The target was an AAA family ATPase from Clostridioides.

Target sequence: MAKKFIAIWGSPNSGKTTLSIKIAREFSLNKENVLIIFCDYLCPVINTVLPYSKEHDKSIGNVLSSISLERETIFENLITIDKNKYIATLGYKQSENLYSYPEYSSERVVTFFNMLKKMDCFDYVIVDCSSYFLNDQLTTIALEMASDVIRTITPDPKSISYFDSSLHLLIDQAFDISKHRPVLSIVRESDAINDIEEVYNIKNEICYLEEVREQFLCGELFSELVSKRKKIYNNQIKNIVSLISNQELKEKNRFFRKGKN

Starting nanobody, numbered sequentially along the chain: EVQLVESGGGLVQPGRSLTLSCAASGFTSSSDAFGWYRQAPGKQRELVAAISSGETEMADSVKGRFTISRDNAKNSIYLQMNSLRPEDTALYYCAKSNIGMLKPKSEDLFQYWGQGTQVTVSS

Structure prediction before any mutation:
Amino acid sequence: MAKKFIAIWGSPNSGKTTLSIKIAREFSLNKENVLIIFCDYLCPVINTVLPYSKEHDKSIGNVLSSISLERETIFENLITIDKNKYIATLGYKQSENLYSYPEYSSERVVTFFNMLKKMDCFDYVIVDCSSYFLNDQLTTIALEMASDVIRTITPDPKSISYFDSSLHLLIDQAFDISKHRPVLSIVRESDAINDIEEVYNIKNEICYLEEVREQFLCGELFSELVSKRKKIYNNQIKNIVSLISNQELKEKNRFFRKGKN
Amino acid sequence: EVQLVESGGGLVQPGRSLTLSCAASGFTSSSDAFGWYRQAPGKQRELVAAISSGETEMADSVKGRFTISRDNAKNSIYLQMNSLRPEDTALYYCAKSNIGMLKPKSEDLFQYWGQGTQVTVSS
Repeated sequence: MAKKFIAIWGSPNSGKTTLSIKIAREFSLNKENVLIIFCDYLCPVINTVLPYSKEHDKSIGNVLSSISLERETIFENLITIDKNKYIATLGYKQSENLYSYPEYSSERVVTFFNMLKKMDCFDYVIVDCSSYFLNDQLTTIALEMASDVIRTITPDPKSISYFDSSLHLLIDQAFDISKHRPVLSIVRESDAINDIEEVYNIKNEICYLEEVREQFLCGELFSELVSKRKKIYNNQIKNIVSLISNQELKEKNRFFRKGKN
Repeated sequence: EVQLVESGGGLVQPGRSLTLSCAASGFTSSSDAFGWYRQAPGKQRELVAAISSGETEMADSVKGRFTISRDNAKNSIYLQMNSLRPEDTALYYCAKSNIGMLKPKSEDLFQYWGQGTQVTVSS
């Protein structure tokens, strides 16, 4: 069985895809097999994060719409990472949208995630959720079934508005918000973060790093960081990984704080 | 349409060496994963070694004694077995996965299997 089934969920453009990939890389450094599921059907990311892949027929849509949901169908649609032999991916391909596949039931998604949990070949399953909570069954079911939810929040009014509108929808005990781990994402030195961190009880941040943005633009998010500031960013990712491995957290060290500790 | 044929098994004395070969026919990619599995009588089949793109993974029980390699030009995978012990006695299977992952904890990553070659280590 998978050690952890993890959901990455948060406001639009909060770095969910980037964080999903960086967490998977950390697990891969321990030679652990990771499956990343990219849920977004309005903004499919496979061709963005793997622009040189020749796997043009592979899609999570083929899996979810199949007549019989079988292990072989999942494997036929996995896309692997040439530079990292411990990570496989599953997601919608470019040009796909809500209407590219027949509708599928919530029971199909539950069956699919249960199959992934029972497969011995993956140590971790990471679900890169969409922000379309009410309209995305993959995201909704992932939030119910995950052992841990990393909640990405950006220090801007639009992210605050998203959570003010969305969090009350998680009142149902099936979501069990006690498994949520809030993370302040894409934090720049100039951001005013104290109030946001207090309101949302945020103890972990991920700094903005230009190299990471460049990786995203060039389809290199799976690659190692090389800039001088990589140590701070990598340590922040390691701290987030320790949240889901039940290790004791290092004392919080805010990357860009001035005059306050 | 991928077929895997193992060879090189046999009866050997403890402490001796043996090389297993796996000839793959059909299309393969350098990023595919190949593995050697073994099944002793009455035991579950277990991973021995895996290789993908020159990176390798070895079971703890064989580290330092066995080596896996691949010759892309010959489309062949080898298992060099040194310092053989009676507990290495098993039917050895070659397996291929289109999924280039190195640490297959279970067989479910592997879609293609050979028929196996018997290795017997006894005095």

All structures and binding outcomes here are predictions from modelled interfaces, not measurements.

The first variant combined S31→Q in the binder's CDR1 with G100→T in CDR3, and was expected to be a weaker binder than the starting design, which served as the reference. S31 had only grazed target K85, and G100 had lightly touched target T80 and K85. The variant could not be placed reliably on the target. Threonine may have restricted a loop shape that glycine allowed, but the two edits were not separated, and neither was kept.

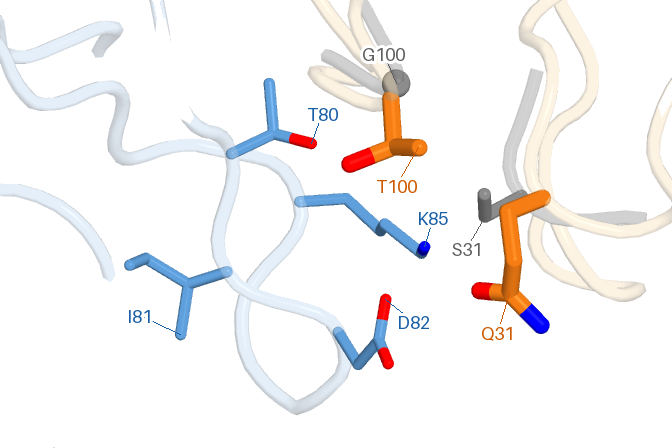
S31→Q and G100→T laid onto the earlier pose near target T80, I81, D82 and K85, with old side chains gray, new ones orange and target residues blue. Dashes in these pictures mark polar contacts in a single prediction; a bond that most other predictions lack is treated as absent in the text.

E107→S in CDR3 was expected to leave binding about the same. Neither glutamate nor serine held a lasting contact with the target, which plausibly explains why removing the charge mattered so little. The reference retained E107.

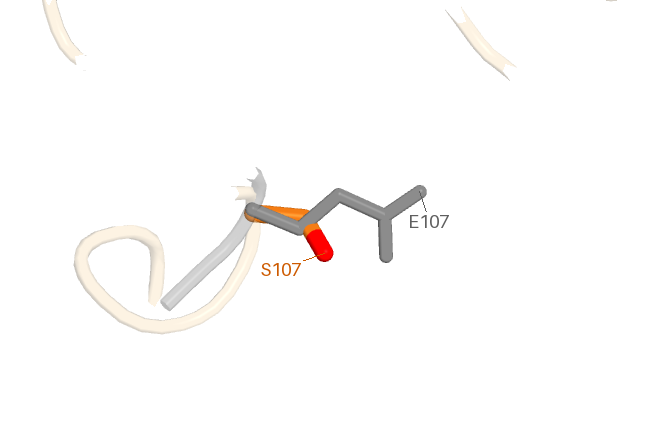
E107→S, with no target residue near enough to be drawn.

At the next position along, D108→G was expected to hurt. The aspartate had rested against target R71, F75 and C121 and formed a salt bridge with R71. Glycine offers neither the charge nor the packing surface, and it loosens the backbone. Any of these could have contributed, since the variant had no dependable pose to inspect.

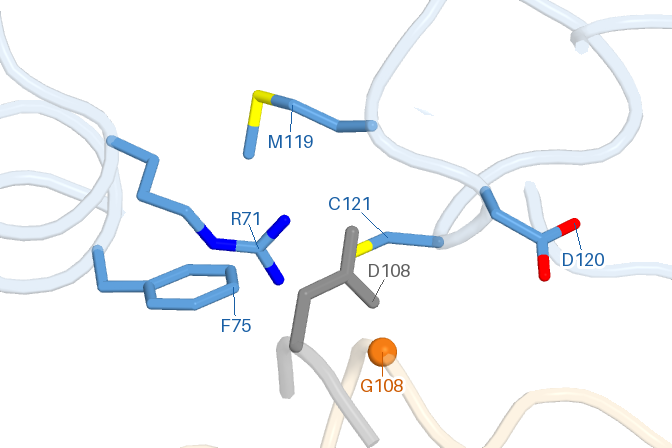
D108→G beside target R71, F75, M119, D120 and C121.

The D108→M variant was also expected to be a weaker binder than the reference. Methionine could in principle have covered target F75 and C121, but it could not replace the ionic pairing with target R71. Its placement was uncertain, though the result suggested that hydrophobic bulk was no substitute for aspartate here.

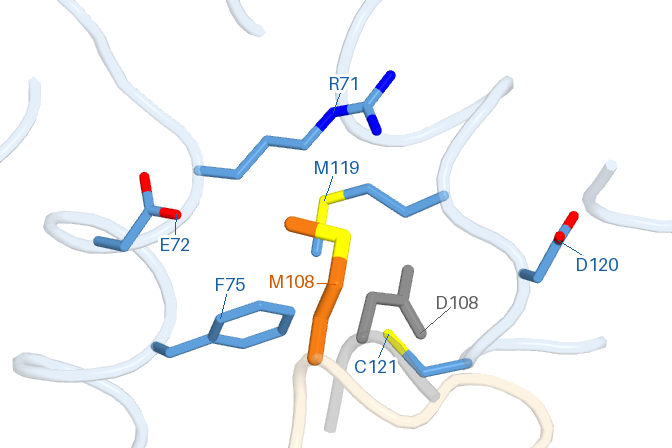
D108→M among target R71, E72, F75, M119, D120 and C121.

Elsewhere in CDR3, L102→S was expected to weaken binding. Leucine had lain against target K85 and Y86, while its backbone hydrogen-bonded to the backbone of K85. Serine has the same backbone groups, so the loss of nonpolar packing or the arrival of a hydroxyl seemed the likelier cause. No reliable pose emerged to distinguish them, and the edit was dropped.

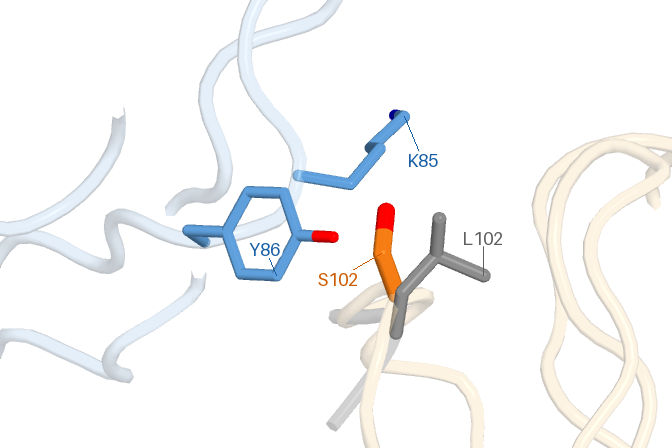
L102→S next to target K85 and Y86.

D108→N was expected to hurt as well. Asparagine is close to aspartate in size and shape, but its neutral amide cannot form the salt bridge with target R71. The new contacts were unresolved. Taken with the glycine and methionine variants, this pointed to the negative charge as useful in the starting interface, and D108 stayed.

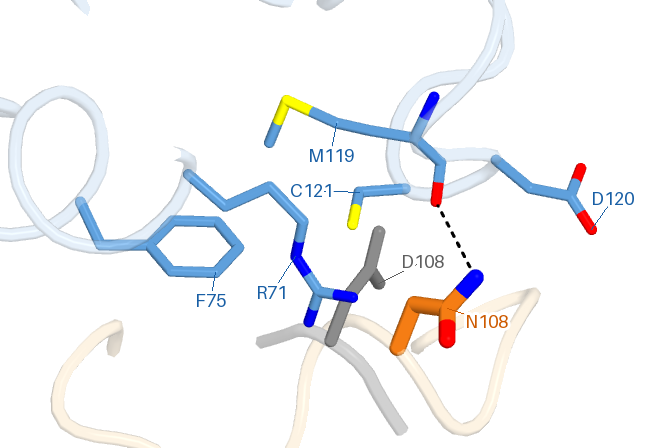
D108→N with target R71, F75, M119, D120 and C121.

With I99→Y in CDR3, the nanobody was expected to be a much weaker binder. Isoleucine had fitted against target F75 and T80, whereas the tyrosine variant found no convincing binding position. A long, rigid ring tipped with a hydroxyl may have been a poor match for a site that held a compact aliphatic group. The reference was unchanged.

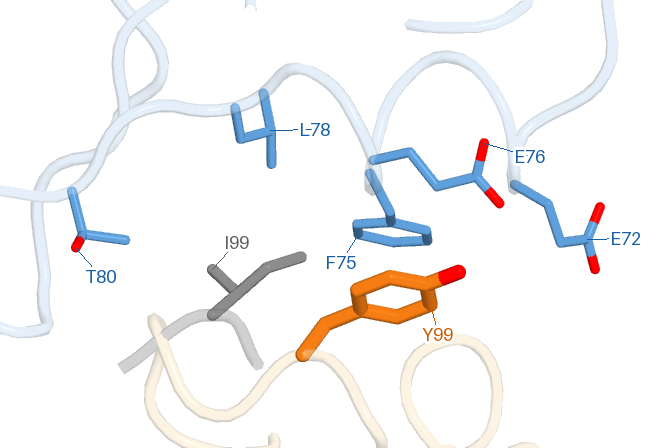
I99→Y near target E72, F75, E76, L78 and T80.

The CDR3 pair G100→Y and K105→Y was expected to hurt. G100 had sat just within reach of target T80 and K85. K105 had packed against target D123 and formed a salt bridge with it, although it also lay near the like charge of target K3. The edits removed that lysine's charge and put a ring where there had been no side chain. Without a trustworthy pose, neither could be singled out, and both were discarded.

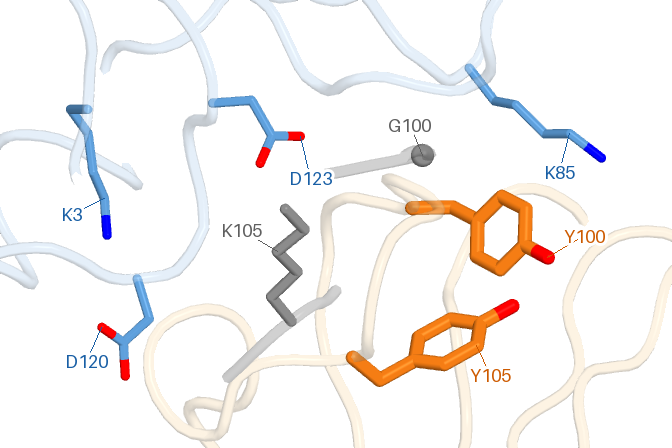
G100→Y and K105→Y with target K3, K85, D120 and D123.

A variant carrying I99→Q and L109→V was expected to bind far more weakly. Both original CDR3 side chains had leaned on target F75, with I99 also reaching target T80 and L109 reaching target C121. Making one polar and shortening the other may have eroded the hydrophobic cover over F75, although the modelled complex was too uncertain to show it. The result agreed with a preference for isoleucine at position 99 without isolating it, and the starting design remained the reference.

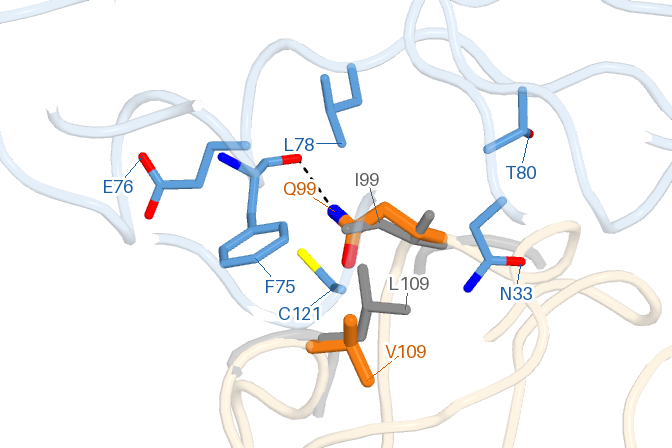
I99→Q and L109→V amid target N33, F75, E76, L78, T80 and C121.

Together, L102→G and Q111→L in CDR3 were expected to help greatly, and this variant became the reference. Q111 had only brushed target F75, whereas L111 packed against target R71, E72 and F75. Leucine suits both an aromatic ring and the nonpolar stems of charged side chains. G102 gave up the packing on target K85 and Y86 but preserved the backbone hydrogen bond to K85.

Other contacts shifted too. Binder K103 gained a salt bridge with target D123 and stopped packing on target K31, and binder Y112 gained a hydrogen bond to target E72. Binder S53 lost its hydrogen bond to target K85, and binder D108 lost its salt bridge with target R71, so that pairing appeared dispensable in this arrangement. Since serine at 102 had been unfavorable, L111 was a plausible source of the gain, but glycine could also have let the loop settle differently. Neither edit was tried alone.

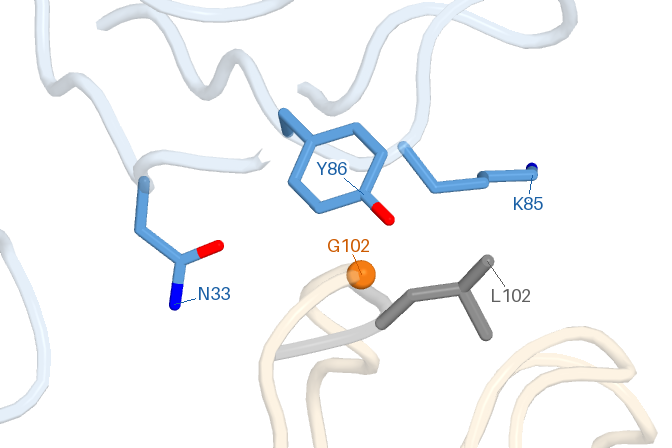
L102→G beside target N33, K85 and Y86.

On this new reference, N98→F with K103→R was expected to give a weaker binder. In CDR3, N98 had skimmed target E72, F75 and E76, and F98 made fuller contact with F75 and E76. R103 kept the backbone hydrogen bond to target N33 and the packing on target Y86, but lacked lysine's salt bridge with target D123. Binder M101 also lost contact with target I87, and binder Y112 lost its bond to target E72. These losses may have outweighed the salt bridges gained between binder E55 and target K31 and between binder D108 and target R71. Neither edit was carried forward.

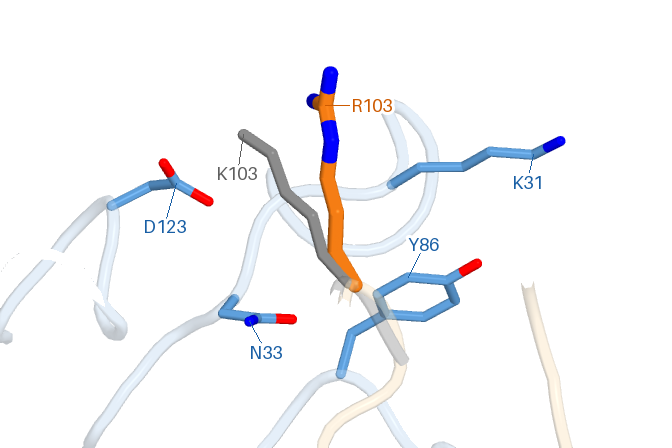
K103→R near target K31, N33, Y86 and D123.

M101→Y combined with G102→V was expected to hurt badly. The flexible methionine had nestled among target N33, Y86, I87, A88 and F122, next to the backbone bond between binder G102 and target K85. No credible pose was obtained for the variant. Tyrosine may have been too bulky for that site, or branched valine may have distorted the adjoining backbone. The reference stood.

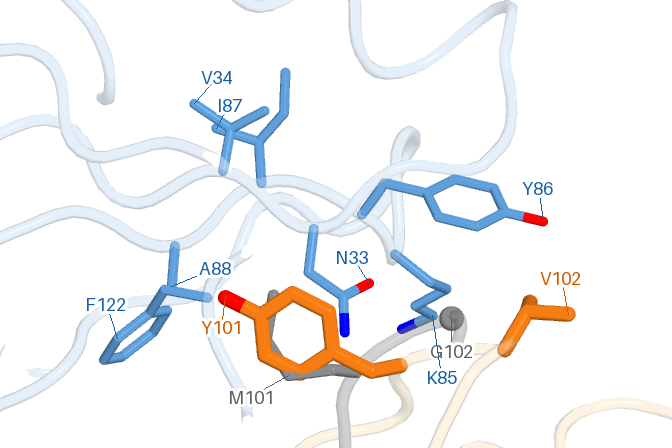
M101→Y and G102→V among target N33, V34, K85, Y86, I87, A88 and F122.

The single edit M101→L was expected to help, and it entered the reference. Leucine kept the contacts with target N33 and F122, gave up those with target Y86, I87 and A88, and reached target C121. Binder I99 also picked up packing against target T80. A shorter, less flexible hydrophobic side chain may have fitted the C121 and F122 side of the site more snugly, which suggested that fit mattered more than reach.

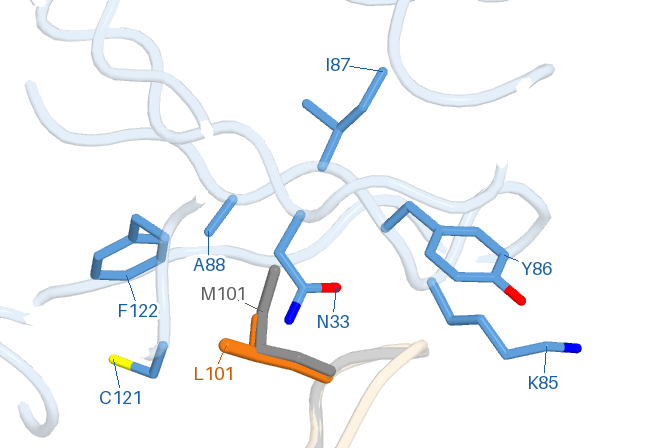
M101→L with target N33, K85, Y86, I87, A88, C121 and F122.

In CDR2, G54→E was expected to make a stronger binder, and it too was carried forward. Glycine had made no persistent contact, while glutamate lay against target K85 and Y86. Its charge may have suited the nearby lysine, but the modelled contact was packing, with no salt bridge. The gain came despite the loss of the hydrogen bond from binder Y112 to target E72.

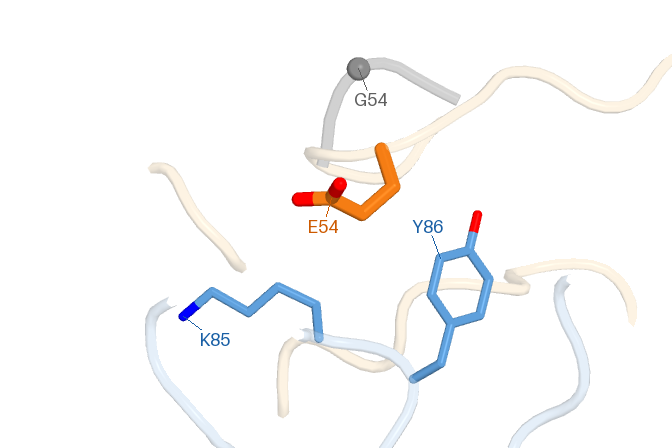
G54→E beside target K85 and Y86, with the old binder laid onto the new pose.

The neighbouring edit E55→L was expected to hurt. Glutamate had both packed against target Y86 and hydrogen-bonded to it, and leucine retained only the packing. Binder E54 also came away from target K85 and Y86, and binder K103 from Y86. Hydrogen bonds appeared from binder S106 to the backbone of target D120 and from binder Y112 to target E72, but evidently did not compensate. The polar bond from E55 may have helped hold the surrounding residues against Y86, and the edit was not kept.

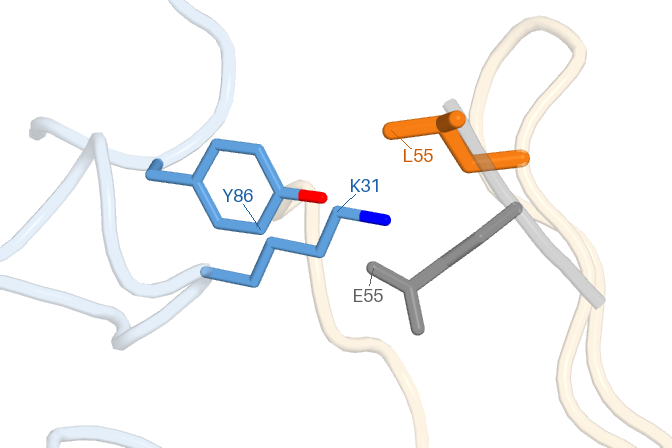
E55→L near target K31 and Y86.

The best design overall carried G54→E, M101→L, L102→G and Q111→L. It was expected to be a much stronger binder than the starting nanobody, and its interface was modelled with confidence.

Final sequence: EVQLVESGGGLVQPGRSLTLSCAASGFTSSSDAFGWYRQAPGKQRELVAAISSEETEMADSVKGRFTISRDNAKNSIYLQMNSLRPEDTALYYCAKSNIGLGKPKSEDLFLYWGQGTQVTVSS

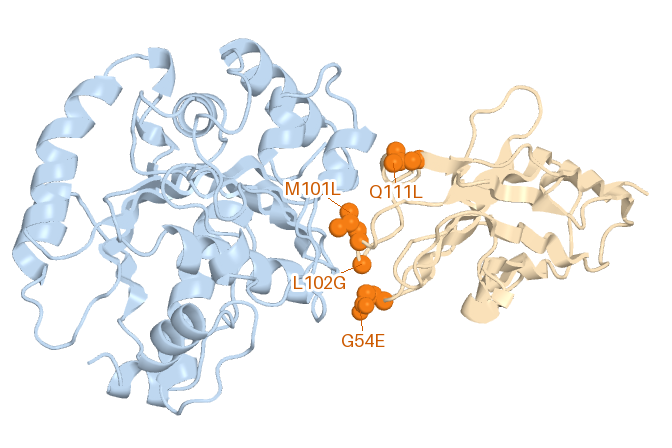
The whole final complex, with the target pale blue, the binder pale orange and the side chains that differ from the start as orange spheres.

Against this target, the predictions favored an interface carried mainly by CDR3, with aliphatic side chains on the nonpolar patches. Binder I99 sat on target F75, L78 and T80, binder L101 on target N33, C121 and F122, and binder L111 on target R71, E72 and F75. L111 was favored jointly with glycine at 102, which kept the backbone bond to target K85.

Around that core, the predictions favored specific polar residues. Lysine at binder position 103 paired with target D123 and bonded through its backbone to target N33. Aspartate at 108 ended up hydrogen-bonded to the backbone of target D120 and C121, and through its own backbone to target R71. In CDR2, glutamates at 54 and 55 extended the interface over target K85 and Y86.

The single edits to avoid, in the backgrounds tried, were tyrosine at binder position 99, serine at 102, leucine at 55, and glycine, methionine or asparagine at 108. Aromatic residues at 98, 100, 101 and 105 also appeared only in variants predicted to be weaker, though always alongside another edit, so the case against each was less certain.